Varying a minibinder against the biotinyl-binding domain of yeast acetyl-CoA carboxylase

The target was the biotinyl-binding domain of Saccharomyces cerevisiae acetyl-CoA carboxylase: LEVENDPTQLRTPSPGKLVKFLVENGEHIIKGQPYAEIEVMKMQMPLVSQENGIVQLLKQPGSTIVAGDIMAIMT

The starting design was a minibinder of 94 residues: HNPYVTLRENRRDRRRLQRNLKLMRRQWKRQYERLLRQALRDGAPPELIRRIEQLYRQFLRKFKQTFRRFRREYREVERDLQQGKPRPPRRRYQ

Co-folded model of the target and the binder:
């Protein structure tokens, strides 16, 4: 019964390692703005916000992530 | 229990890597295309549209470079093994 297409849940499309966040917790960010950098297969890839709003960061830098993990929530 | 790669293992690893890279490319491409389509539908400023397109082009460039590098590395190992050279340690990009 879980909703997988919630646009306020910013998910990683692939597995990898969270290198760092590019924004601060509680910051107002806009659609298309890079908010995190992940490493996947030796590529550094930006995760970009899908919504305008206030970001709540849910992971710690250095964490191993899997595809679909929620990295942040937009309010 | 063999820490050094065989020819069969190297070919299997290369095929698995190619499959995983293509899946990753599709997942990330889909995300960028969805974001761009939504931004256009919402009437986003031209500067935001250009930034999304730039991120997408950077992604395609990084993917292409990474794909070529991994493919070259596995081909070099395959060639060496076919020539009877000492087996290198097994590398997995996962």
């Amino acid at each position: 019964l879980e909703v997988e297409n919630d646009p306020t849940q910013l998910r990683t499309p692939s597995p990898g390692k969270l290198v760092k966040f590019l924004v601060e917790n509680g910051e107002h960010i806009i659609k298309g703005q890079p908010y995190a950098e992940i490493e996947v297969m030796k590529m550094q890839m930006p995760l970009v916000s899908q919504e305008n709003g206030i970001v709540q960061l849910l992971k710690q830098p250095g964490s191993t992530i899997v595809a679909g993990d929620i990295m942040a929530i937009m309010t | 229990h063999n820490p050094y790669v065989t020819l069969r293992e190297n070919r299997r690893d290369r095929r698995r890597l190619q499959r995983n890279l293509k899946l990753m490319r599709r997942q990330w491409k889909r995300q960028y295309e969805r974001l761009l389509r939504q931004a256009l539908r919402d009437g986003a400023p031209p500067e935001l549209i250009r930034r999304i397109e730039q991120l997408y082009r950077q992604f395609l460039r990084k993917f292409k470079q990474t794909f070529r590098r991994f493919r070259r590395e596995y081909r070099e190992v395959e060639r060496d093994l076919q020539q009877g050279k000492p087996r290198p340690p097994r590398r997995r990009y996962q």

The site centred on nonpolar target strand residues, Ile38, Val40, Met43, Met45, Pro46 and Leu47, beside a loop carrying Pro13, Ser14 and Pro15. Other target loops offered Met41 and Lys42 at one end, and Lys31, Gln50 and Glu51 at the other. The binder laid two helices across this surface. Every structure and outcome here was predicted, and none came from measurement. All edits were to the binder, and target residues are marked as such.

The first variant put lysine in place of Phe59, glycine in place of Thr66 and glutamate in place of Arg69. These second-helix residues had touched target Met45, Met43 and, faintly, Lys42, respectively. The predicted loss was large, and the model found no reliable placement for the binder. A charge against methionine and a helix-loosening glycine were both plausible causes.

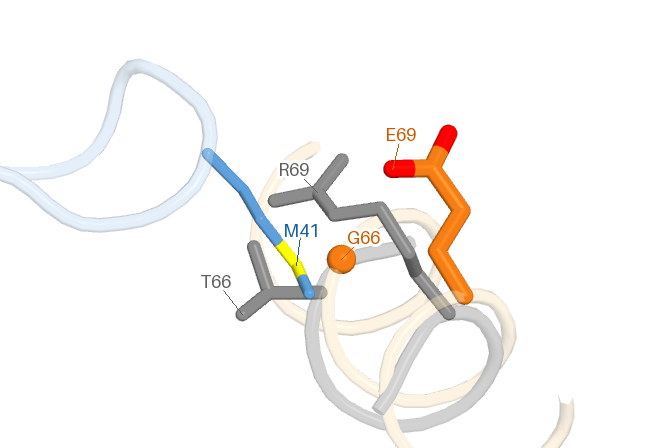
Glycine in place of Thr66 and glutamate in place of Arg69 near target Met41, with the old binder overlaid on the new pose (old side chains gray, new orange, target blue). Throughout, dashed lines are the polar contacts of just the one model drawn; the text goes by what most predictions agree on, which may be fewer bonds.

Next came tyrosine in place of Gln31, which rested on target Pro13 from the first helix. This was predicted to improve binding greatly, and it became the best design so far. Tyrosine kept that contact, reached target Leu47 and hydrogen-bonded to the backbone of target Val48. Its larger, less polar side chain probably covered this patch better.

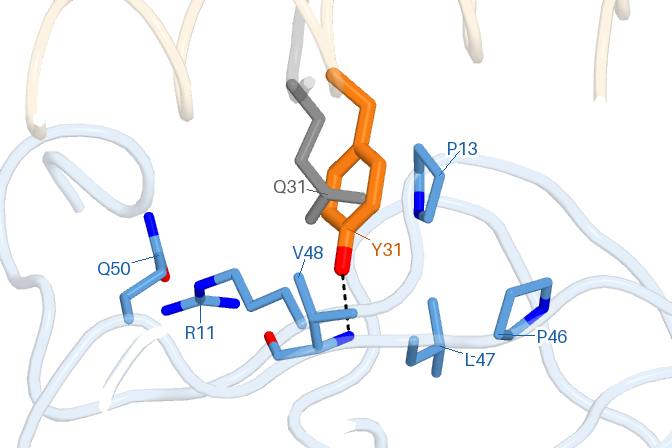
Tyrosine in place of Gln31, with target Pro13, Leu47 and Val48.

Onto that design went phenylalanine in place of both Met24 and Tyr32, and valine in place of Phe59. Met24 had lain against target Val40, Met43 and Met45, Tyr32 had grazed target Met45 and Pro46, and Phe59 had met target Met45. The modelled interface improved, and all three edits were carried forward. Phe24 covered target Pro15, Val40 and Met41, Val59 added target Pro46, and Phe32 stayed marginal. The unedited Phe63 settled onto target Met43 and Met45, suggesting a collective improvement in fit.

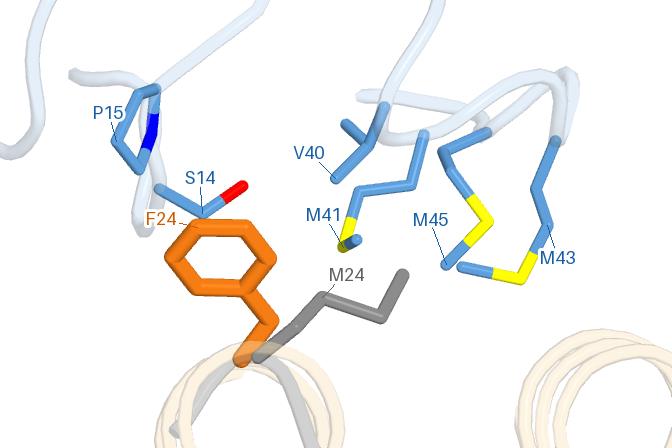
Phenylalanine in place of Met24, with target Pro15, Val40, Met41, Met43 and Met45.

Then came tryptophan in place of Phe63, the ring lying on those two target methionines. The variant was predicted to bind more weakly. Tryptophan only brushed target Met43, and Phe24 left target Pro15, so the bigger ring probably fitted poorly.

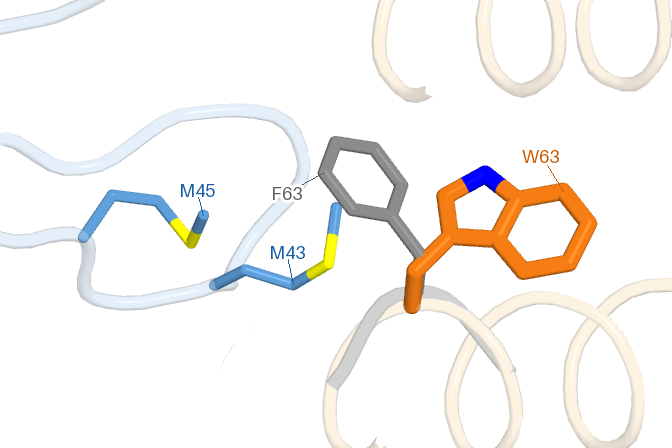
Tryptophan in place of Phe63, with target Met43 and Met45.

Another variant had histidine in place of Gln27, isoleucine in place of Tyr31 and lysine in place of Ile52. Gln27 had touched target Pro13 and Ser14, Tyr31 target Pro13, Leu47 and Val48, and Ile52 target Gly32. By the model, it was far less likely to bind. No dependable pose emerged, so contacts could not explain the loss.

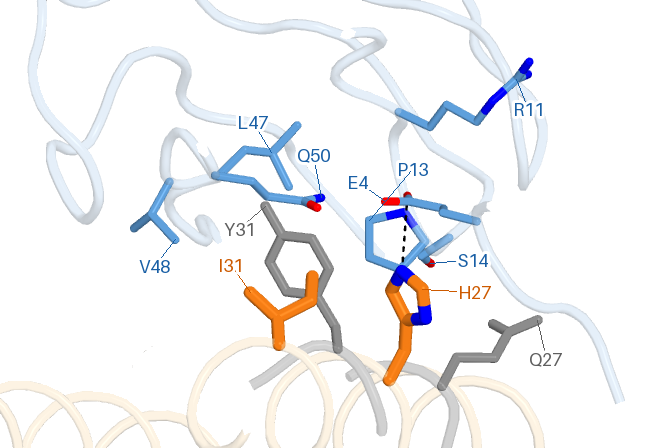
Histidine in place of Gln27 and isoleucine in place of Tyr31, with target Pro13, Ser14 and Leu47.

Threonine in place of Ile52, the second-helix contact with target Gly32, was tried alone. Predicted binding was essentially unchanged, and the edit was not kept. Threonine made no lasting contact, suggesting that this one was dispensable.

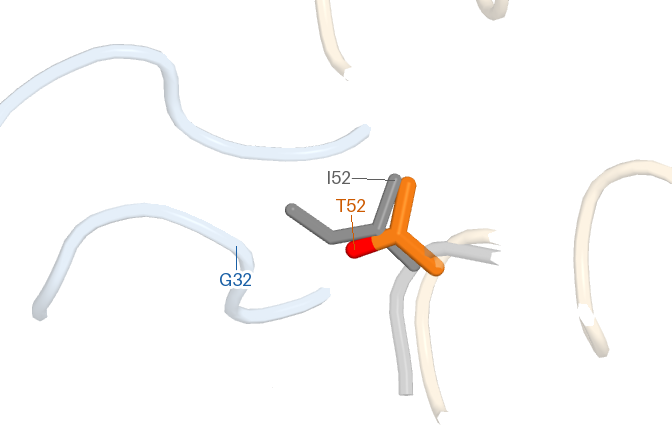
Threonine in place of Ile52, with target Gly32.

In the binder's tail, tyrosine went in place of Arg92, which had no regular partner. The modelled interface was no better or worse, so arginine stayed. Tyrosine met target Lys42 while Tyr93 let go of it, apparently an even trade.

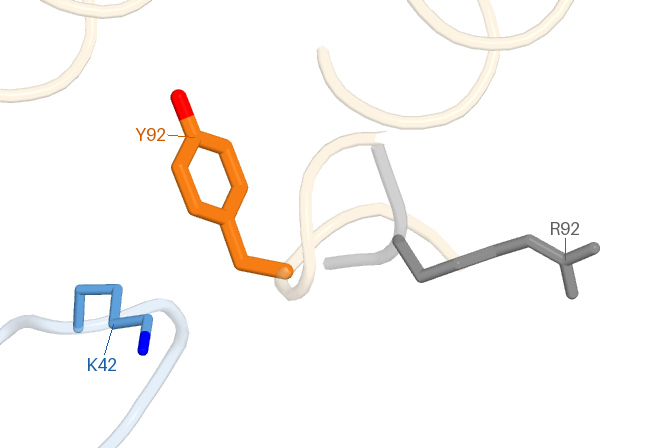
Tyrosine in place of Arg92, with target Lys42.

The next variant combined isoleucine in place of Gln27, leucine in place of Val59 and methionine in place of Phe63. Between them, the old residues had covered target Pro13, Ser14, Met43, Met45 and Pro46. The edits were predicted to impair binding. Each position made less contact, and Trp28 lost its hydrogen bond to target Ser14. Shape seemed to matter beyond nonpolar character alone.

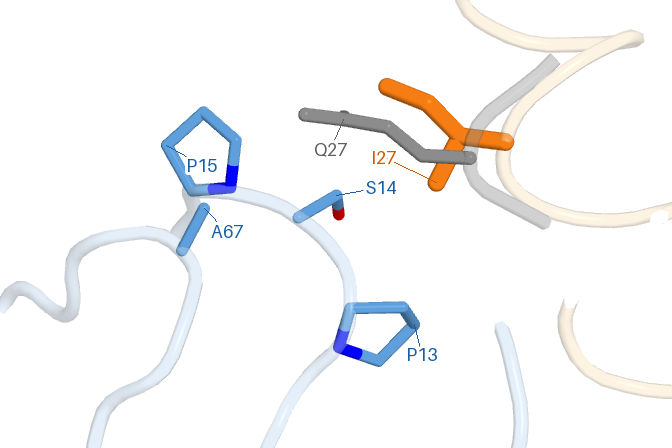
Isoleucine in place of Gln27, with target Pro13 and Ser14.

Histidine in place of Gln38 came with glutamine in place of Leu48 and isoleucine in place of Lys62. Gln38 had grazed target Gln50, Leu48 had touched target Lys31 and Gly32, and Lys62 had met target Met43 and hydrogen-bonded to the target's Gln44 backbone. Predicted binding held level, and nothing was kept. His38 hydrogen-bonded to target Gln50 and Glu51, perhaps offsetting the bond that Ile62 could not make.

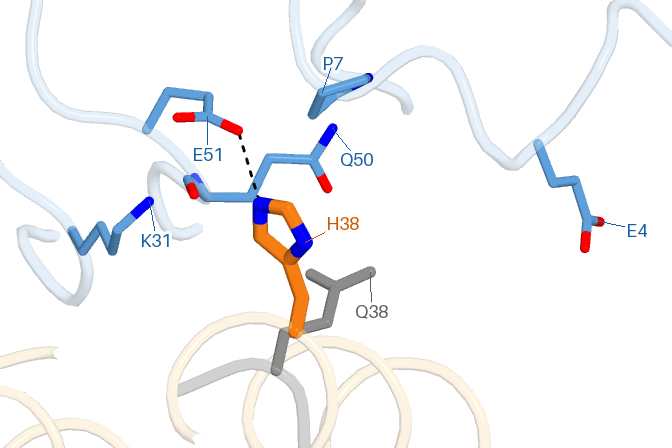
Histidine in place of Gln38, with target Pro7, Gln50 and Glu51.

Tryptophan then went in place of Leu21, glutamine in place of Arg69 and valine in place of Phe70. All had touched target Met41, the arginine only lightly. The variant was about as likely to bind, by the model, and was set aside. Trp21 held that contact while the other two lost theirs, suggesting that positions 69 and 70 contributed little.

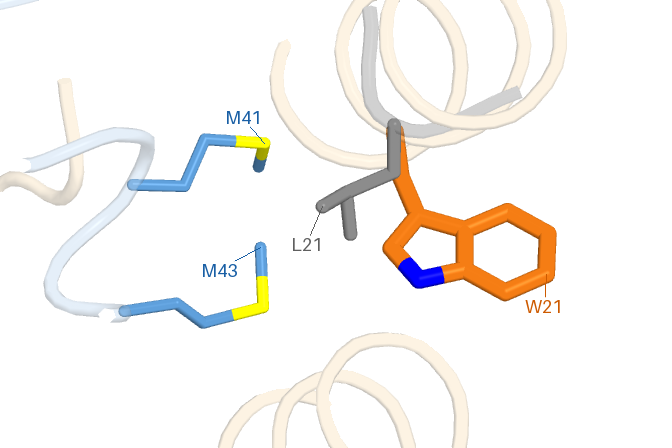
Tryptophan in place of Leu21, with target Met41 and Met43.

Next were tyrosine in place of Trp28, asparagine in place of Arg34 and tyrosine in place of Leu55. Trp28 had spanned target Pro13, Ile38, Met45, Pro46 and Leu47 and hydrogen-bonded to target Ser14; the others had only skimmed the surface. The modelled interface deteriorated sharply. Tyr28 lost the hydrogen bond and fell short of target Ile38, Pro46 and Leu47. The smaller ring was the likeliest cause, though it was not tested alone.

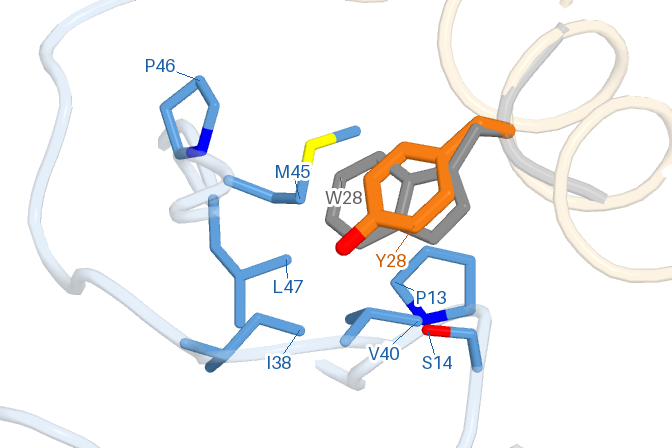
Tyrosine in place of Trp28, with target Ser14, Ile38, Met45 and Leu47.

Phenylalanine in place of Gln27, leucine in place of Val59 and valine in place of Phe63 revisited the contacts with target Pro13, Ser14, Met43, Met45 and Pro46. A large predicted loss followed. Phe27 kept its partners, but Leu59 lost target Pro46, Val63 lost target Met45, and Phe24 shifted away from target Pro15. Poorer packing along the target strand may have been responsible.

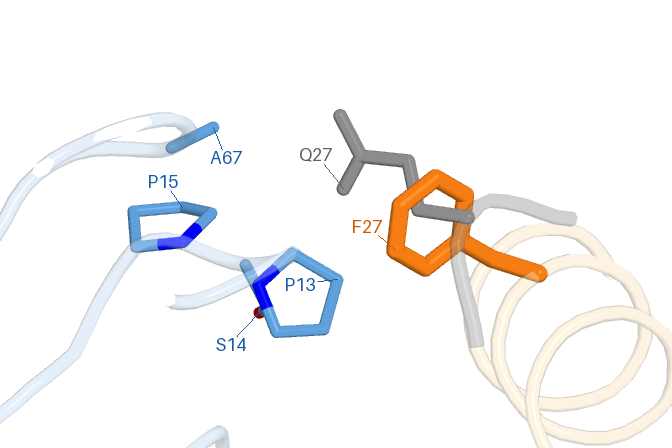
Phenylalanine in place of Gln27, with target Pro13, Ser14 and Pro15.

A further variant put leucine in place of Gln27, phenylalanine in place of Tyr31 and tryptophan in place of Leu55. The first two had shared target Pro13, while Leu55 had lightly touched target Pro46, Val48 and their neighbours. It was predicted to bind more weakly. Phe31 lost target Leu47 and the backbone hydrogen bond, and Leu27 lost target Pro13. Trp55 bonded to the backbone of target Pro46 as Trp28 lost that residue, possibly through crowding.

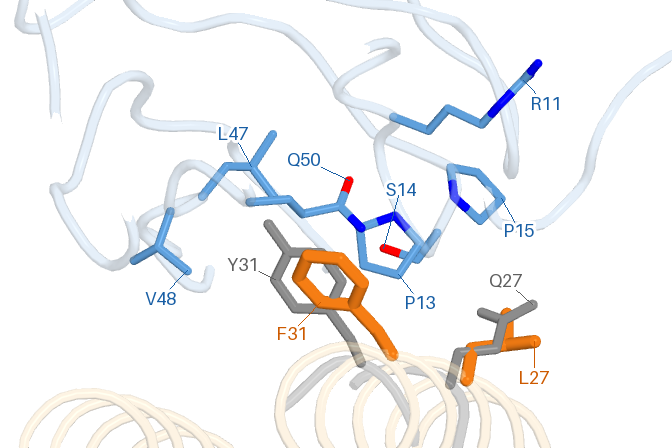
Phenylalanine in place of Tyr31 and leucine in place of Gln27, with target Pro13, Ser14 and Val48.

Tyrosine in place of Gln38 altered a glancing contact with target Gln50. There was no clear predicted gain or loss, and glutamine stayed. The ring only brushed target Glu4 and Asn5, probably too lightly to matter.

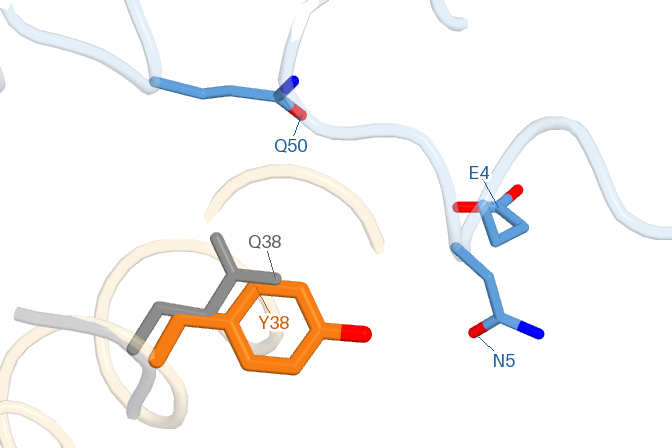
Tyrosine in place of Gln38, with target Glu4, Asn5 and Gln50.

Alanine in place of Asn20, aspartate in place of Leu48 and glutamine in place of Tyr93 followed. Asn20 had touched target Met41, Leu48 target Lys31 and Gly32, and Tyr93 target Lys42. Predicted binding hardly moved, and the edits were dropped. Ala20 and Gln93 kept their partners. Asp48 drew away, but Arg51 hydrogen-bonded to the target backbone there, perhaps compensating.

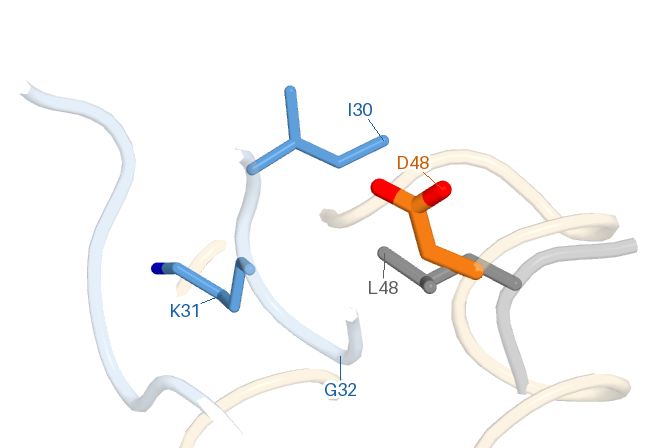
Aspartate in place of Leu48, with target Ile30, Lys31 and Gly32.

Then came aspartate in place of Leu17, arginine in place of Gln38 and leucine in place of Arg91. Leu17 had met target Met41, Gln38 had grazed target Gln50, and Arg91 had no stable contact. This variant was predicted to bind more tightly and became the best design so far. Arg38 lay against target Pro7 and formed a salt bridge with target Glu51, while contacts at the other edited positions were unchanged. Glu73 also paired with target Lys42. Complementary charges at the rim plausibly helped, although no edit was isolated.

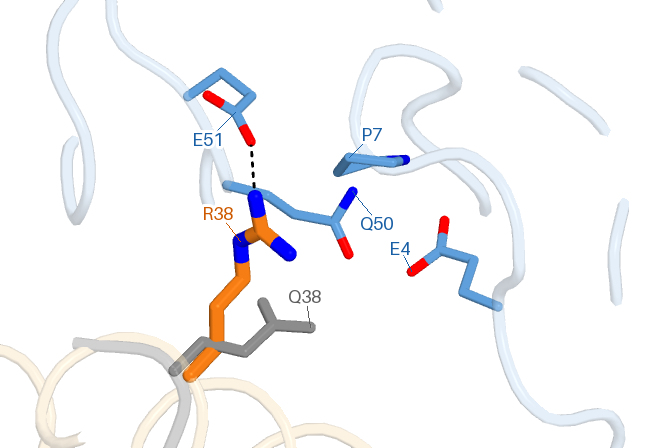
Arginine in place of Gln38, with target Pro7 and Glu51.

That design received methionine in place of Tyr31 and threonine in place of both Arg51 and Leu55. Tyr31 had engaged target Pro13, Leu47 and Val48; the others had made only faint contacts. The modelled interface fared about the same, and the edits were not kept. Met31 held only target Pro13, while Arg30 paired with target Glu2 and Arg34 bonded to target Asn5. Those additions may have made up for the missing ring and hydroxyl.

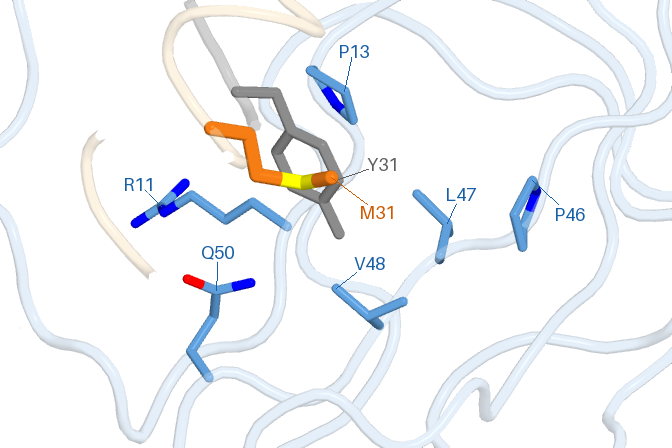
Methionine in place of Tyr31, with target Pro13, Leu47 and Val48.

Along the first helix, phenylalanine went in place of Asn20, valine in place of Gln27 and serine in place of Leu35. Asn20 had touched target Met41, Gln27 target Leu1, Pro13 and Ser14, and Leu35 target Val48 and Gln50. The result was a predicted loss. Phe20 kept its partner, but Val27 retained only target Pro13 and Ser35 scarcely reached the surface. The shorter side chains probably left it less well covered.

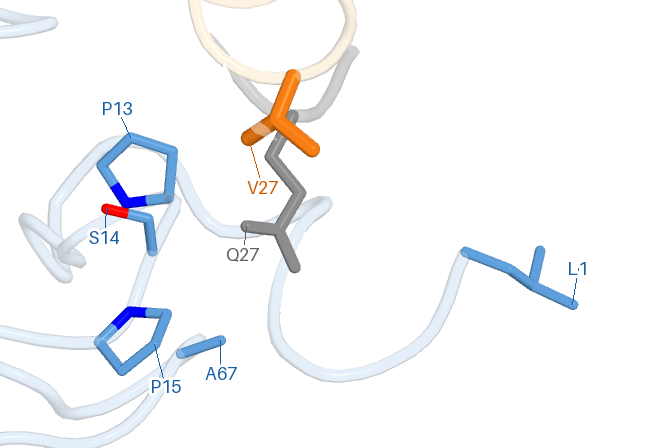
Valine in place of Gln27, with target Leu1, Pro13 and Ser14.

Phenylalanine in place of both Tyr4 and Tyr93 came with valine in place of Leu48. Tyr4 had no steady partner, Tyr93 had touched target Met41 and Lys42, and Leu48 target Lys31. Predicted binding was much the same, and the edits were left out. Val48 kept its contact, Phe93 loosened and Phe4 stayed clear, consistent with tolerant positions at the periphery.

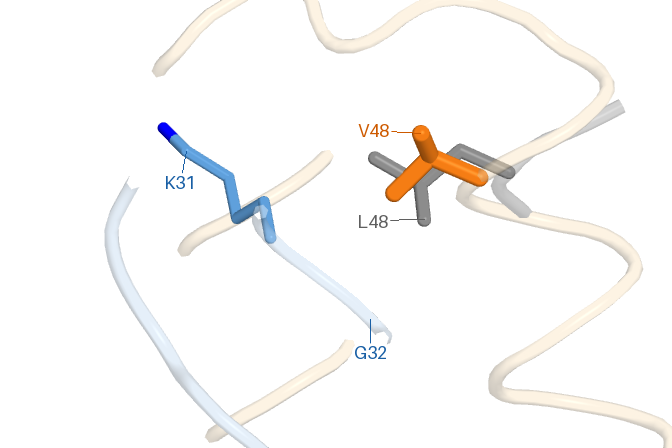
Valine in place of Leu48, with target Lys31 and Gly32.

The best design overall carried Asp17, Phe24, Tyr31, Phe32, Arg38, Val59 and Leu91, and was predicted to bind far more tightly than the start, with a confidently modelled interface: HNPYVTLRENRRDRRRDQRNLKLFRRQWKRYFERLLRRALRDGAPPELIRRIEQLYRQVLRKFKQTFRRFRREYREVERDLQQGKPRPPRLRYQ

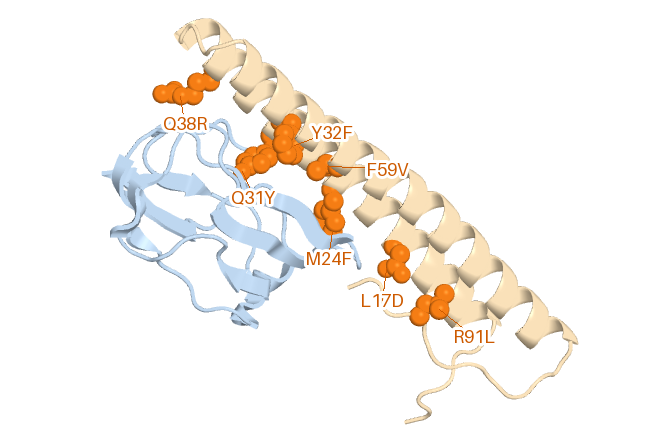
The final complex, with the target pale blue, the binder pale orange and side chains that differ from the start as orange spheres.

The predictions favored a row of aromatic residues on the first helix: Phe24 over target Pro15 and Val40, Trp28 across the nonpolar centre and bonded to target Ser14, and Tyr31 between target Pro13 and Leu47. Only the tyrosine's gain was isolated, and methionine was tolerated there alongside other edits. Gln27 and Leu35 completed that face. Every variant that replaced Gln27 fared worse, though none changed it alone. On the second helix, the model preferred compact Val59 with Phe63 against target Met43, Met45 and Pro46.

At the rim, the favored design matched charges, setting Arg38, Asp42 and Glu73 against target Glu51, Lys31 and Lys42, respectively, while position 48 and the tail accepted varied side chains. The predictions argued against tryptophan at 63 and, less certainly because the edits came in groups, against a smaller ring at 28, a small polar residue at 35, losing the ring at 63, or bringing charge and glycine into the second helix where it met the target's methionines.